Our target is the carrier domain of the nonribosomal peptide synthetase tpzA, from Aspergillus terreus: LATTNEERTLQEIWAQVLHLPSSKVGIDDNFFHLGGDSVNGMQAVVQARARNIPHTLEEIFRWKTIAAILSHLTGRK

And here is the nanobody we start from: QLQLVESGGGLVQAGGSMRLSCAASRNIDIWFVGWHRQAPGKQRELVAHIFEDRTSYADSVKGRFTISRDNTKNTVYLQMNSLKVEDTAVYYCAAVSEDLYQLYWGQGTQVTVSS

Here is the predicted structure of the unmutated complex.
Amino acid sequence: LATTNEERTLQEIWAQVLHLPSSKVGIDDNFFHLGGDSVNGMQAVVQARARNIPHTLEEIFRWKTIAAILSHLTGRK
Amino acid sequence: QLQLVESGGGLVQAGGSMRLSCAASRNIDIWFVGWHRQAPGKQRELVAHIFEDRTSYADSVKGRFTISRDNTKNTVYLQMNSLKVEDTAVYYCAAVSEDLYQLYWGQGTQVTVSS
Repeated sequence: LATTNEERTLQEIWAQVLHLPSSKVGIDDNFFHLGGDSVNGMQAVVQARARNIPHTLEEIFRWKTIAAILSHLTGRK
Repeated sequence: QLQLVESGGGLVQAGGSMRLSCAASRNIDIWFVGWHRQAPGKQRELVAHIFEDRTSYADSVKGRFTISRDNTKNTVYLQMNSLKVEDTAVYYCAAVSEDLYQLYWGQGTQVTVSS
């Protein structure tokens, strides 16, 4: 379940680029298991940057979930 | 609304070099631009991309390929060095617009690396 503004924002973005309802994108769901690929990932990165949550495509490939990406961005620098 | 045209492909011997160009019909200075490739019978894979000032590469091409852009020509390049037979594929330029997040593809350019 999304509990922060950043979690909700990425949930909305992933839902949009994957063509899923927001209710189908959990913060612990793997982007690629939801049907994502490098192309949807490119779109997700651009939208996240525009919404002030800049992260890289490599971070999607490496961390795979909304929760893990956000944990990396805020905790481990 | 946007057209992307790849060029620069062709036949090259292993160990050789080649530069691909992706010319855009309008300004793409801040867009996310990536080079993908698709070998026969394989899925399309992203090999390099540039977004803002950041470049990134797939492990299989790291150190051999360089992506760059020339904003005065609305063109993104892929310099390919130390080419291997495994690099043989159709190379596609893809771009995501910064304002509407729309995805655009070129039609592709064939790269063939002979042993």

Let's look at the site, numbering each chain sequentially rather than by an antibody scheme. The target offers a mostly helical surface, where Val39, Met42, Val45, Val46, Ala50 and Leu57 are hydrophobic. Among them lie the polar Ser38, Gln43 and Gln47 and the charged Arg49 and Glu58. The nanobody covers this surface with its three CDR loops and part of its framework.

We compare each variant with the running best, which is initially the starting design. Every structure and every effect on binding comes from a predictive model, and none is measured.

## Variant 1: Phe32Tyr

We begin in CDR1, where Phe32 rests against the target's Met42, Val45, Val46 and Leu57. Phe32Tyr adds just a hydroxyl, and the variant ranks far lower. The model cannot place it reliably, so we have no contacts to explain why.

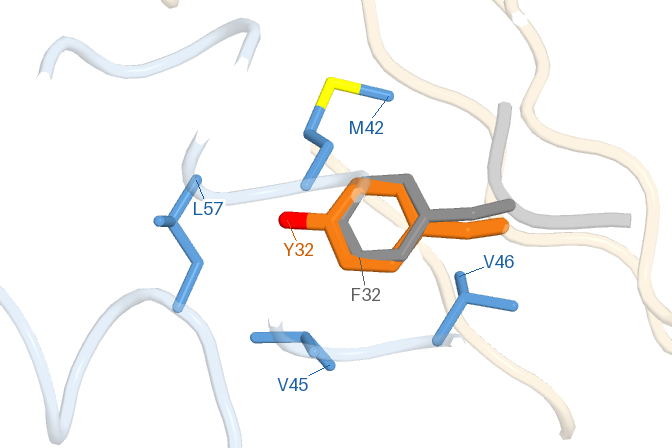
Phe32Tyr beside target Met42, Val45, Val46 and Leu57, with the old side chain gray, the new one orange and target residues blue. In every panel, a dashed line is a polar contact in that particular model; the text counts only contacts that most of the models share.

## Variant 2: Leu100Thr

Leu100, in CDR3, has no consistent contact with the target. With threonine here, the nanobody is predicted to bind much more tightly, and this becomes the running best. Thr100 makes no lasting contact either. Perhaps a smaller, more polar residue suits the loop, but the contacts cannot tell us.

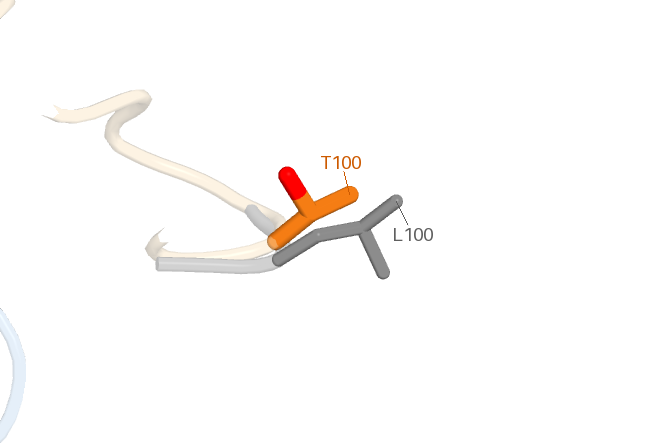
Leu100Thr, with no target residue near enough to draw.

## Variant 3: Ser97Trp

Carrying Thr100 forward, we turn to Ser97 in CDR3, which grazes the target's Val46. Ser97Trp is expected to hurt badly. The tryptophan finds no regular partner on the target, and its bulk may disturb the loop.

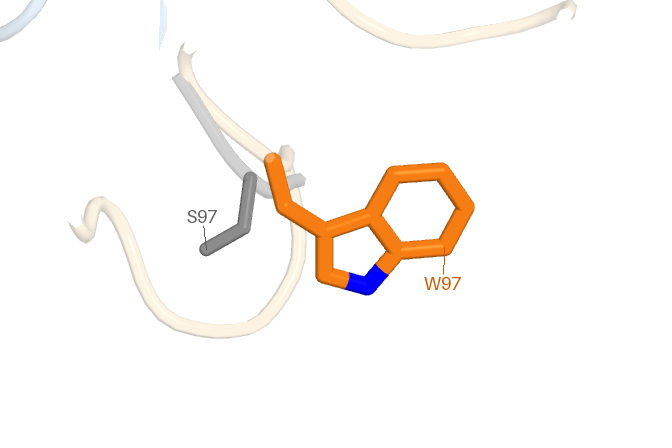
Ser97Trp, with no target residue within drawing range.

## Variant 4: Phe32Trp and Leu103Thr

Now take two mutations together. Phe32Trp enlarges the ring on the hydrophobic patch, while Leu103Thr shortens a CDR3 side chain lying against target Val39. The pair ranks far lower and has no dependable pose. Crowding or lost packing could be responsible.

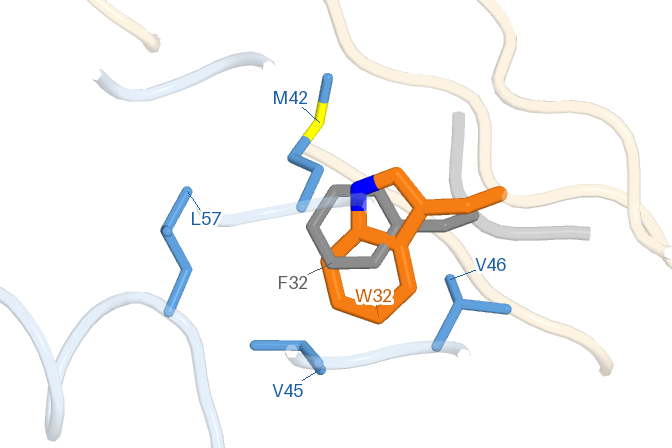
Phe32Trp with target Met42, Val45, Val46 and Leu57.

## Variant 5: His49Lys and Ser97Asp

Here we put a positive charge at His49, the CDR2 residue against target Leu57, and a negative one at Ser97, near target Val46. By the model, this variant is much less likely to bind. Its placement is uncertain, and this pair alone cannot separate the two effects.

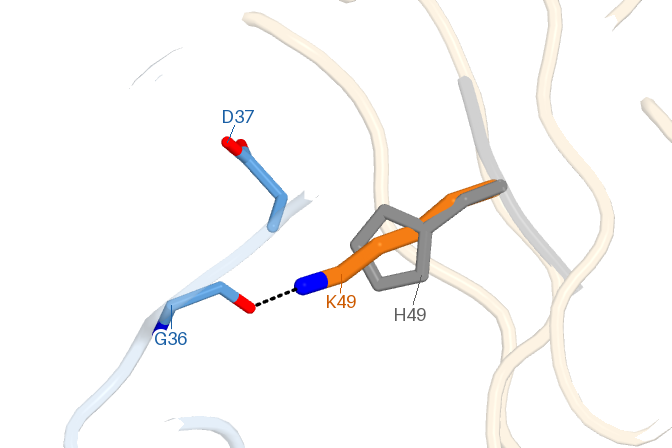
His49Lys near target Gly36 and Asp37, with the old binder laid onto the new pose.

## Variant 6: Val96Ile

Val96 in CDR3 nestles among the target's Met42, Gln43 and Val46. Isoleucine adds a single carbon, and predicted binding is much weaker. Ile96 keeps those neighbors, and framework His36 gains target Met42. But binder Phe32 loses target Val45 and Leu57, and binder Leu103 loses target Val39. The extra bulk seems to unsettle the surrounding fit.

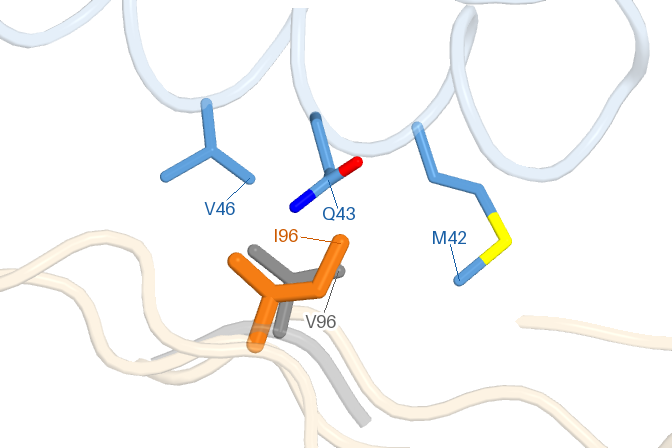
Val96Ile among target Met42, Gln43 and Val46.

## Variant 7: Trp31Val and Glu98Arg

Trp31Val shrinks a CDR1 residue with no stable target contact, and Glu98Arg reverses a CDR3 charge that brushes target Val46. Together they are expected to hurt greatly. No trustworthy pose emerges, which leaves the cause open.

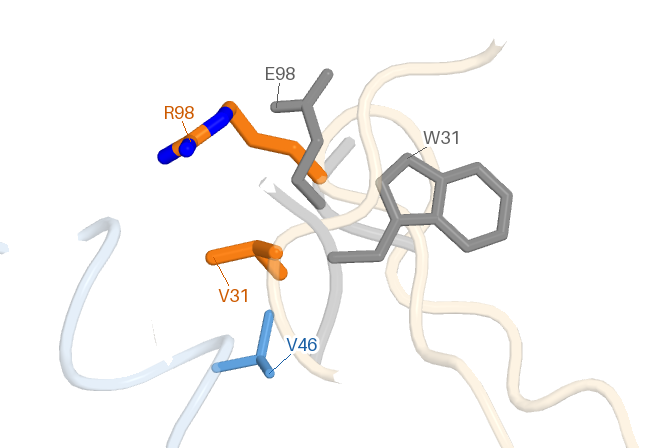
Trp31Val and Glu98Arg with target Val46.

## Variant 8: His49Ile and Glu52Trp

Both mutations are in CDR2, where His49 touches target Leu57 and Glu52 lies against target Arg49, forming a salt bridge. This variant ranks far below the running best. The model settles on no clear arrangement. Tryptophan cannot make that salt bridge, though either mutation might be to blame.

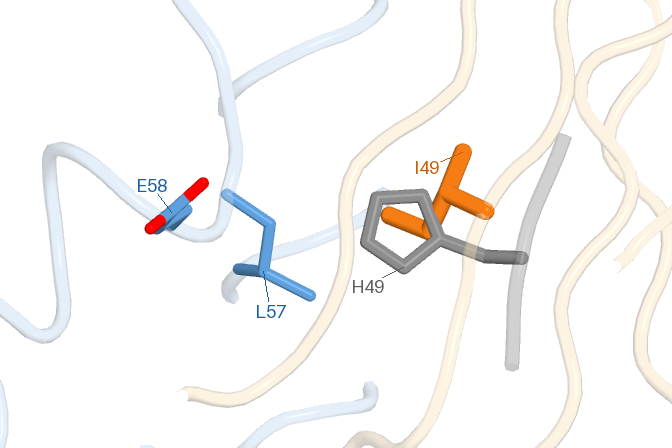
His49Ile beside target Leu57 and Glu58.

## Variant 9: Phe51Leu and Leu103Tyr

We remove the ring of Phe51, which reaches from CDR2 to target Val45, Val46 and Arg49, and add a ring at Leu103, over target Val39. The model predicts weaker binding. Leu51 only skims target Val45 and Arg49. Tyr103 keeps target Val39 and adds Gln43, while framework Leu46 gains target Phe61. Those additions apparently fail to offset the pair's costs.

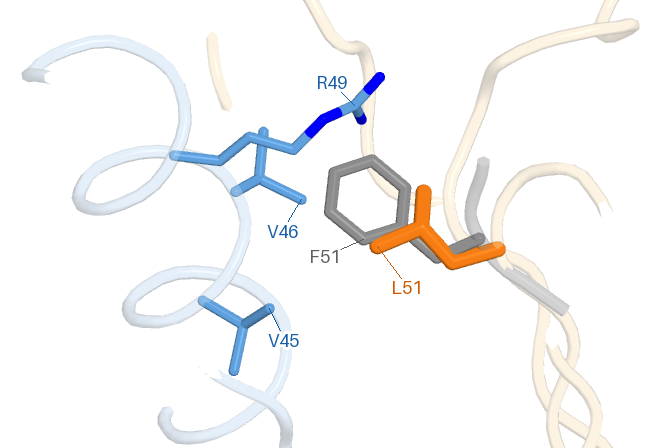
Phe51Leu facing target Val45, Val46 and Arg49.

## Variant 10: Phe51Asp

What if that same Phe51 ring gives way to a small acid? The ranking is about unchanged, and we keep the running best. Binder Asp51 and Glu98 both form salt bridges to target Arg49, while binder Ser56 loses its packing against target Glu58. Charge pairing plausibly makes up for the missing ring.

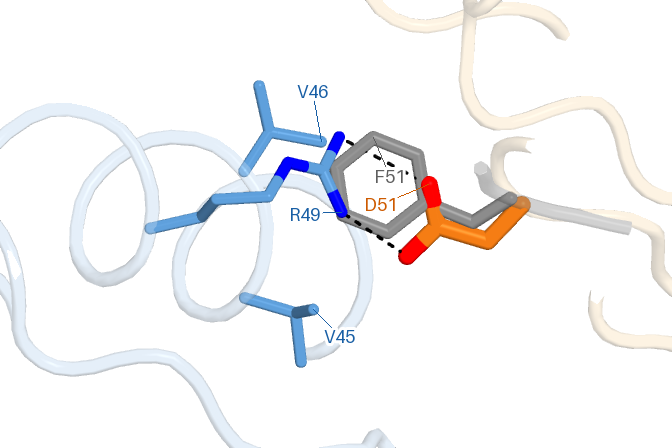
Phe51Asp facing target Val45, Val46 and Arg49.

## Variant 11: Phe32Arg

Back in CDR1, Phe32Arg replaces the ring on the target's hydrophobic patch with a long, charged side chain. Binding becomes far less likely, by the model. We get no reliable pose, but burying a charge among those residues would probably be costly.

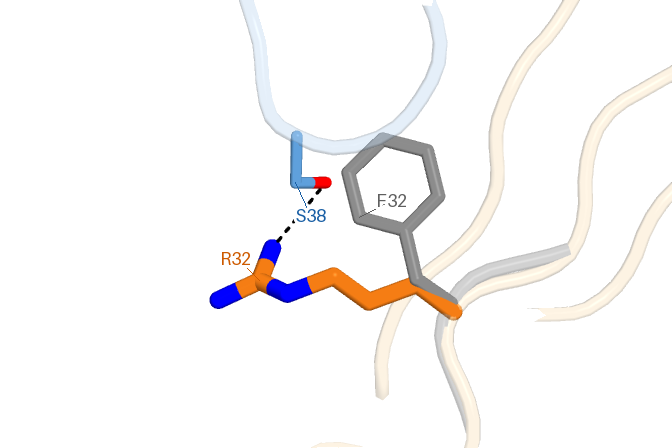
Phe32Arg near target Ser38, with the old binder superimposed on the new pose.

## Variant 12: Phe51Leu and Val96Trp

Phe51 and Val96 both touch target Val46, and here the first shrinks while the second grows considerably. The variant ranks much lower, with no convincing placement. Crowding at binder position 96 would fit what we saw with isoleucine, although Phe51Leu may contribute.

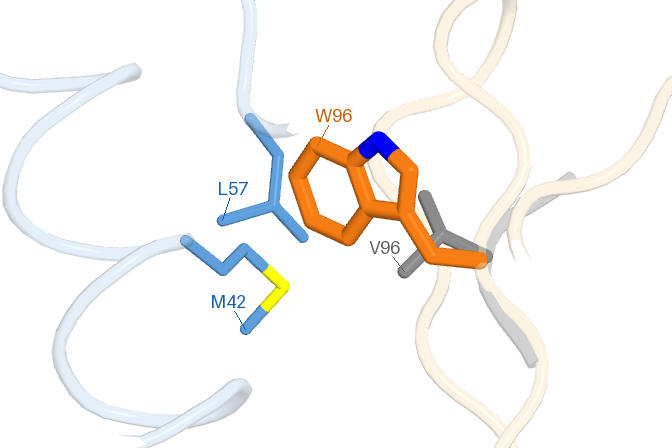
Val96Trp near target Met42 and Leu57, with the old binder overlaid on the new pose.

## Variant 13: His49Lys

Now we see His49Lys alone, replacing the ring against target Leu57. It is predicted to bind far more weakly, so the lysine does harm even without Ser97Asp. The pose is doubtful, but a flexible, charged chain may be a poor substitute for a compact ring.

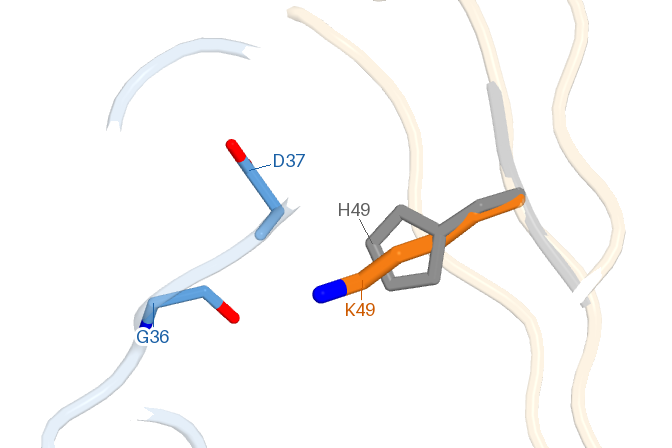
His49Lys and target Gly36 and Asp37, with the old binder aligned to the new pose.

## Variant 14: Phe32Ile

Phe32Ile keeps a hydrophobic residue on the target's patch but gives up the aromatic ring. It ranks far lower. Ile32 still meets target Met42 and Val46 but misses Val45 and Leu57, suggesting that shape and reach matter here.

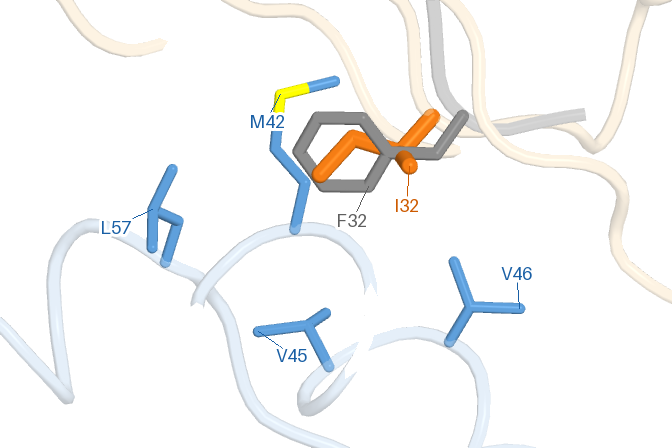
Phe32Ile with target Met42, Val45, Val46 and Leu57.

## Variant 15: Phe32Tyr and Glu98Ser

Phe32Tyr returns on the hydrophobic patch, joined by Glu98Ser, which removes the acid brushing target Val46. This pair ranks higher, and both mutations enter the running best. Tyr32 sits against target Met42, Val45 and Val46, though no longer Leu57. Binder His36 gains target Val39, and Arg54 in CDR2 forms a salt bridge to target Glu58.

Remember that Phe32Tyr alone ranks far below the start. Here it has both Ser98 and Thr100 alongside it, so context may matter, and we cannot credit either new mutation separately.

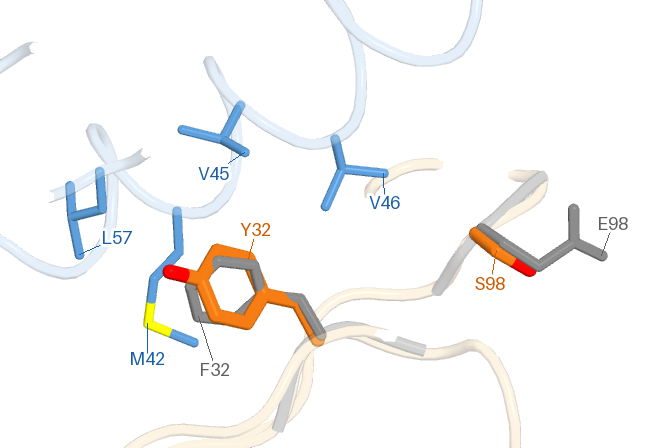
The Phe32Tyr and Glu98Ser variant, with target Met42, Val45, Val46 and Leu57.

## Variant 16: His49Lys

In this new running best, His49 touches target Leu57 and also hydrogen-bonds to target Glu58. His49Lys is again expected to hurt severely. The nanobody adopts a different pose, with Lys49 hydrogen-bonding to the backbone of the target's Phe32 and Gly36 and leaning on that phenylalanine. Lysine seems ill suited to the original arrangement.

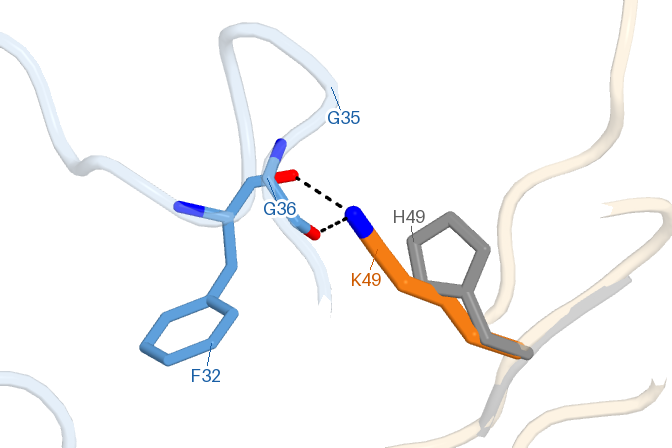
His49Lys near target Phe32, Gly35 and Gly36, with the old binder laid onto the new pose.

## Variant 17: Leu103Glu

Leu103Glu puts an acid where CDR3 covers target Val39. The model makes this variant much less likely to bind and cannot position it with confidence. A carboxylate is presumably a poor partner for valine.

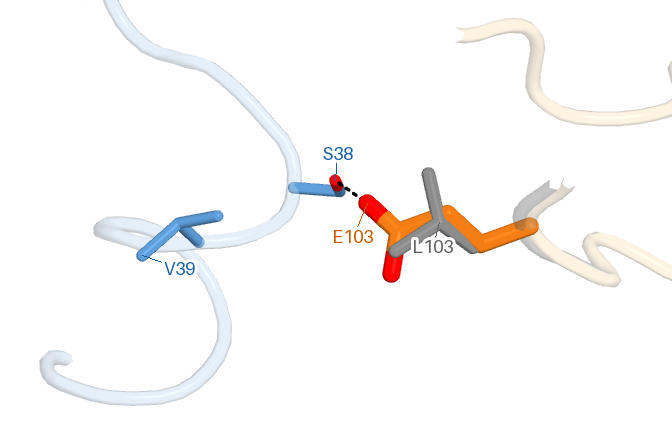
Leu103Glu near target Ser38 and Val39, with the old binder overlaid on the new pose.

## What the predictions favor

Our best design is variant 15, carrying Phe32Tyr, Glu98Ser and Leu100Thr. It ranks far higher than the start, and its predicted interface is moderately confident.

Here is its sequence: QLQLVESGGGLVQAGGSMRLSCAASRNIDIWYVGWHRQAPGKQRELVAHIFEDRTSYADSVKGRFTISRDNTKNTVYLQMNSLKVEDTAVYYCAAVSSDTYQLYWGQGTQVTVSS

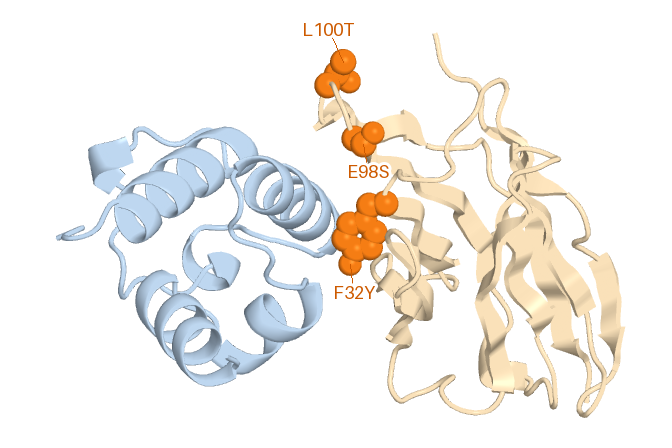
The whole final complex, with the target pale blue, the binder pale orange and side chains that differ from the start as orange spheres.

So what does this target want? At the hydrophobic center, around its Met42 and Val46, the predictions favor a close fit: valine at binder position 96, and phenylalanine or, in the final context, tyrosine at 32. Binder Leu103 and Trp105 cover target Val39. Binder Tyr101 hydrogen-bonds to target Gln43 through a backbone contact, and binder His36 and Leu46 meet target Ser38, though these three and Trp105 go untested.

At the edge, the favored design pairs charges, binder Glu52 with target Arg49 and binder Arg54 with target Glu58. It keeps binder His49 against target Leu57 and Glu58, while binder position 51 accepts phenylalanine or aspartate about equally. In CDR3, threonine is strongly preferred to leucine at 100, despite lacking a steady contact.

On the binder, the predictions tell us to avoid extra bulk at 96 and 97, arginine or isoleucine at 32, lysine at 49 and glutamate at 103.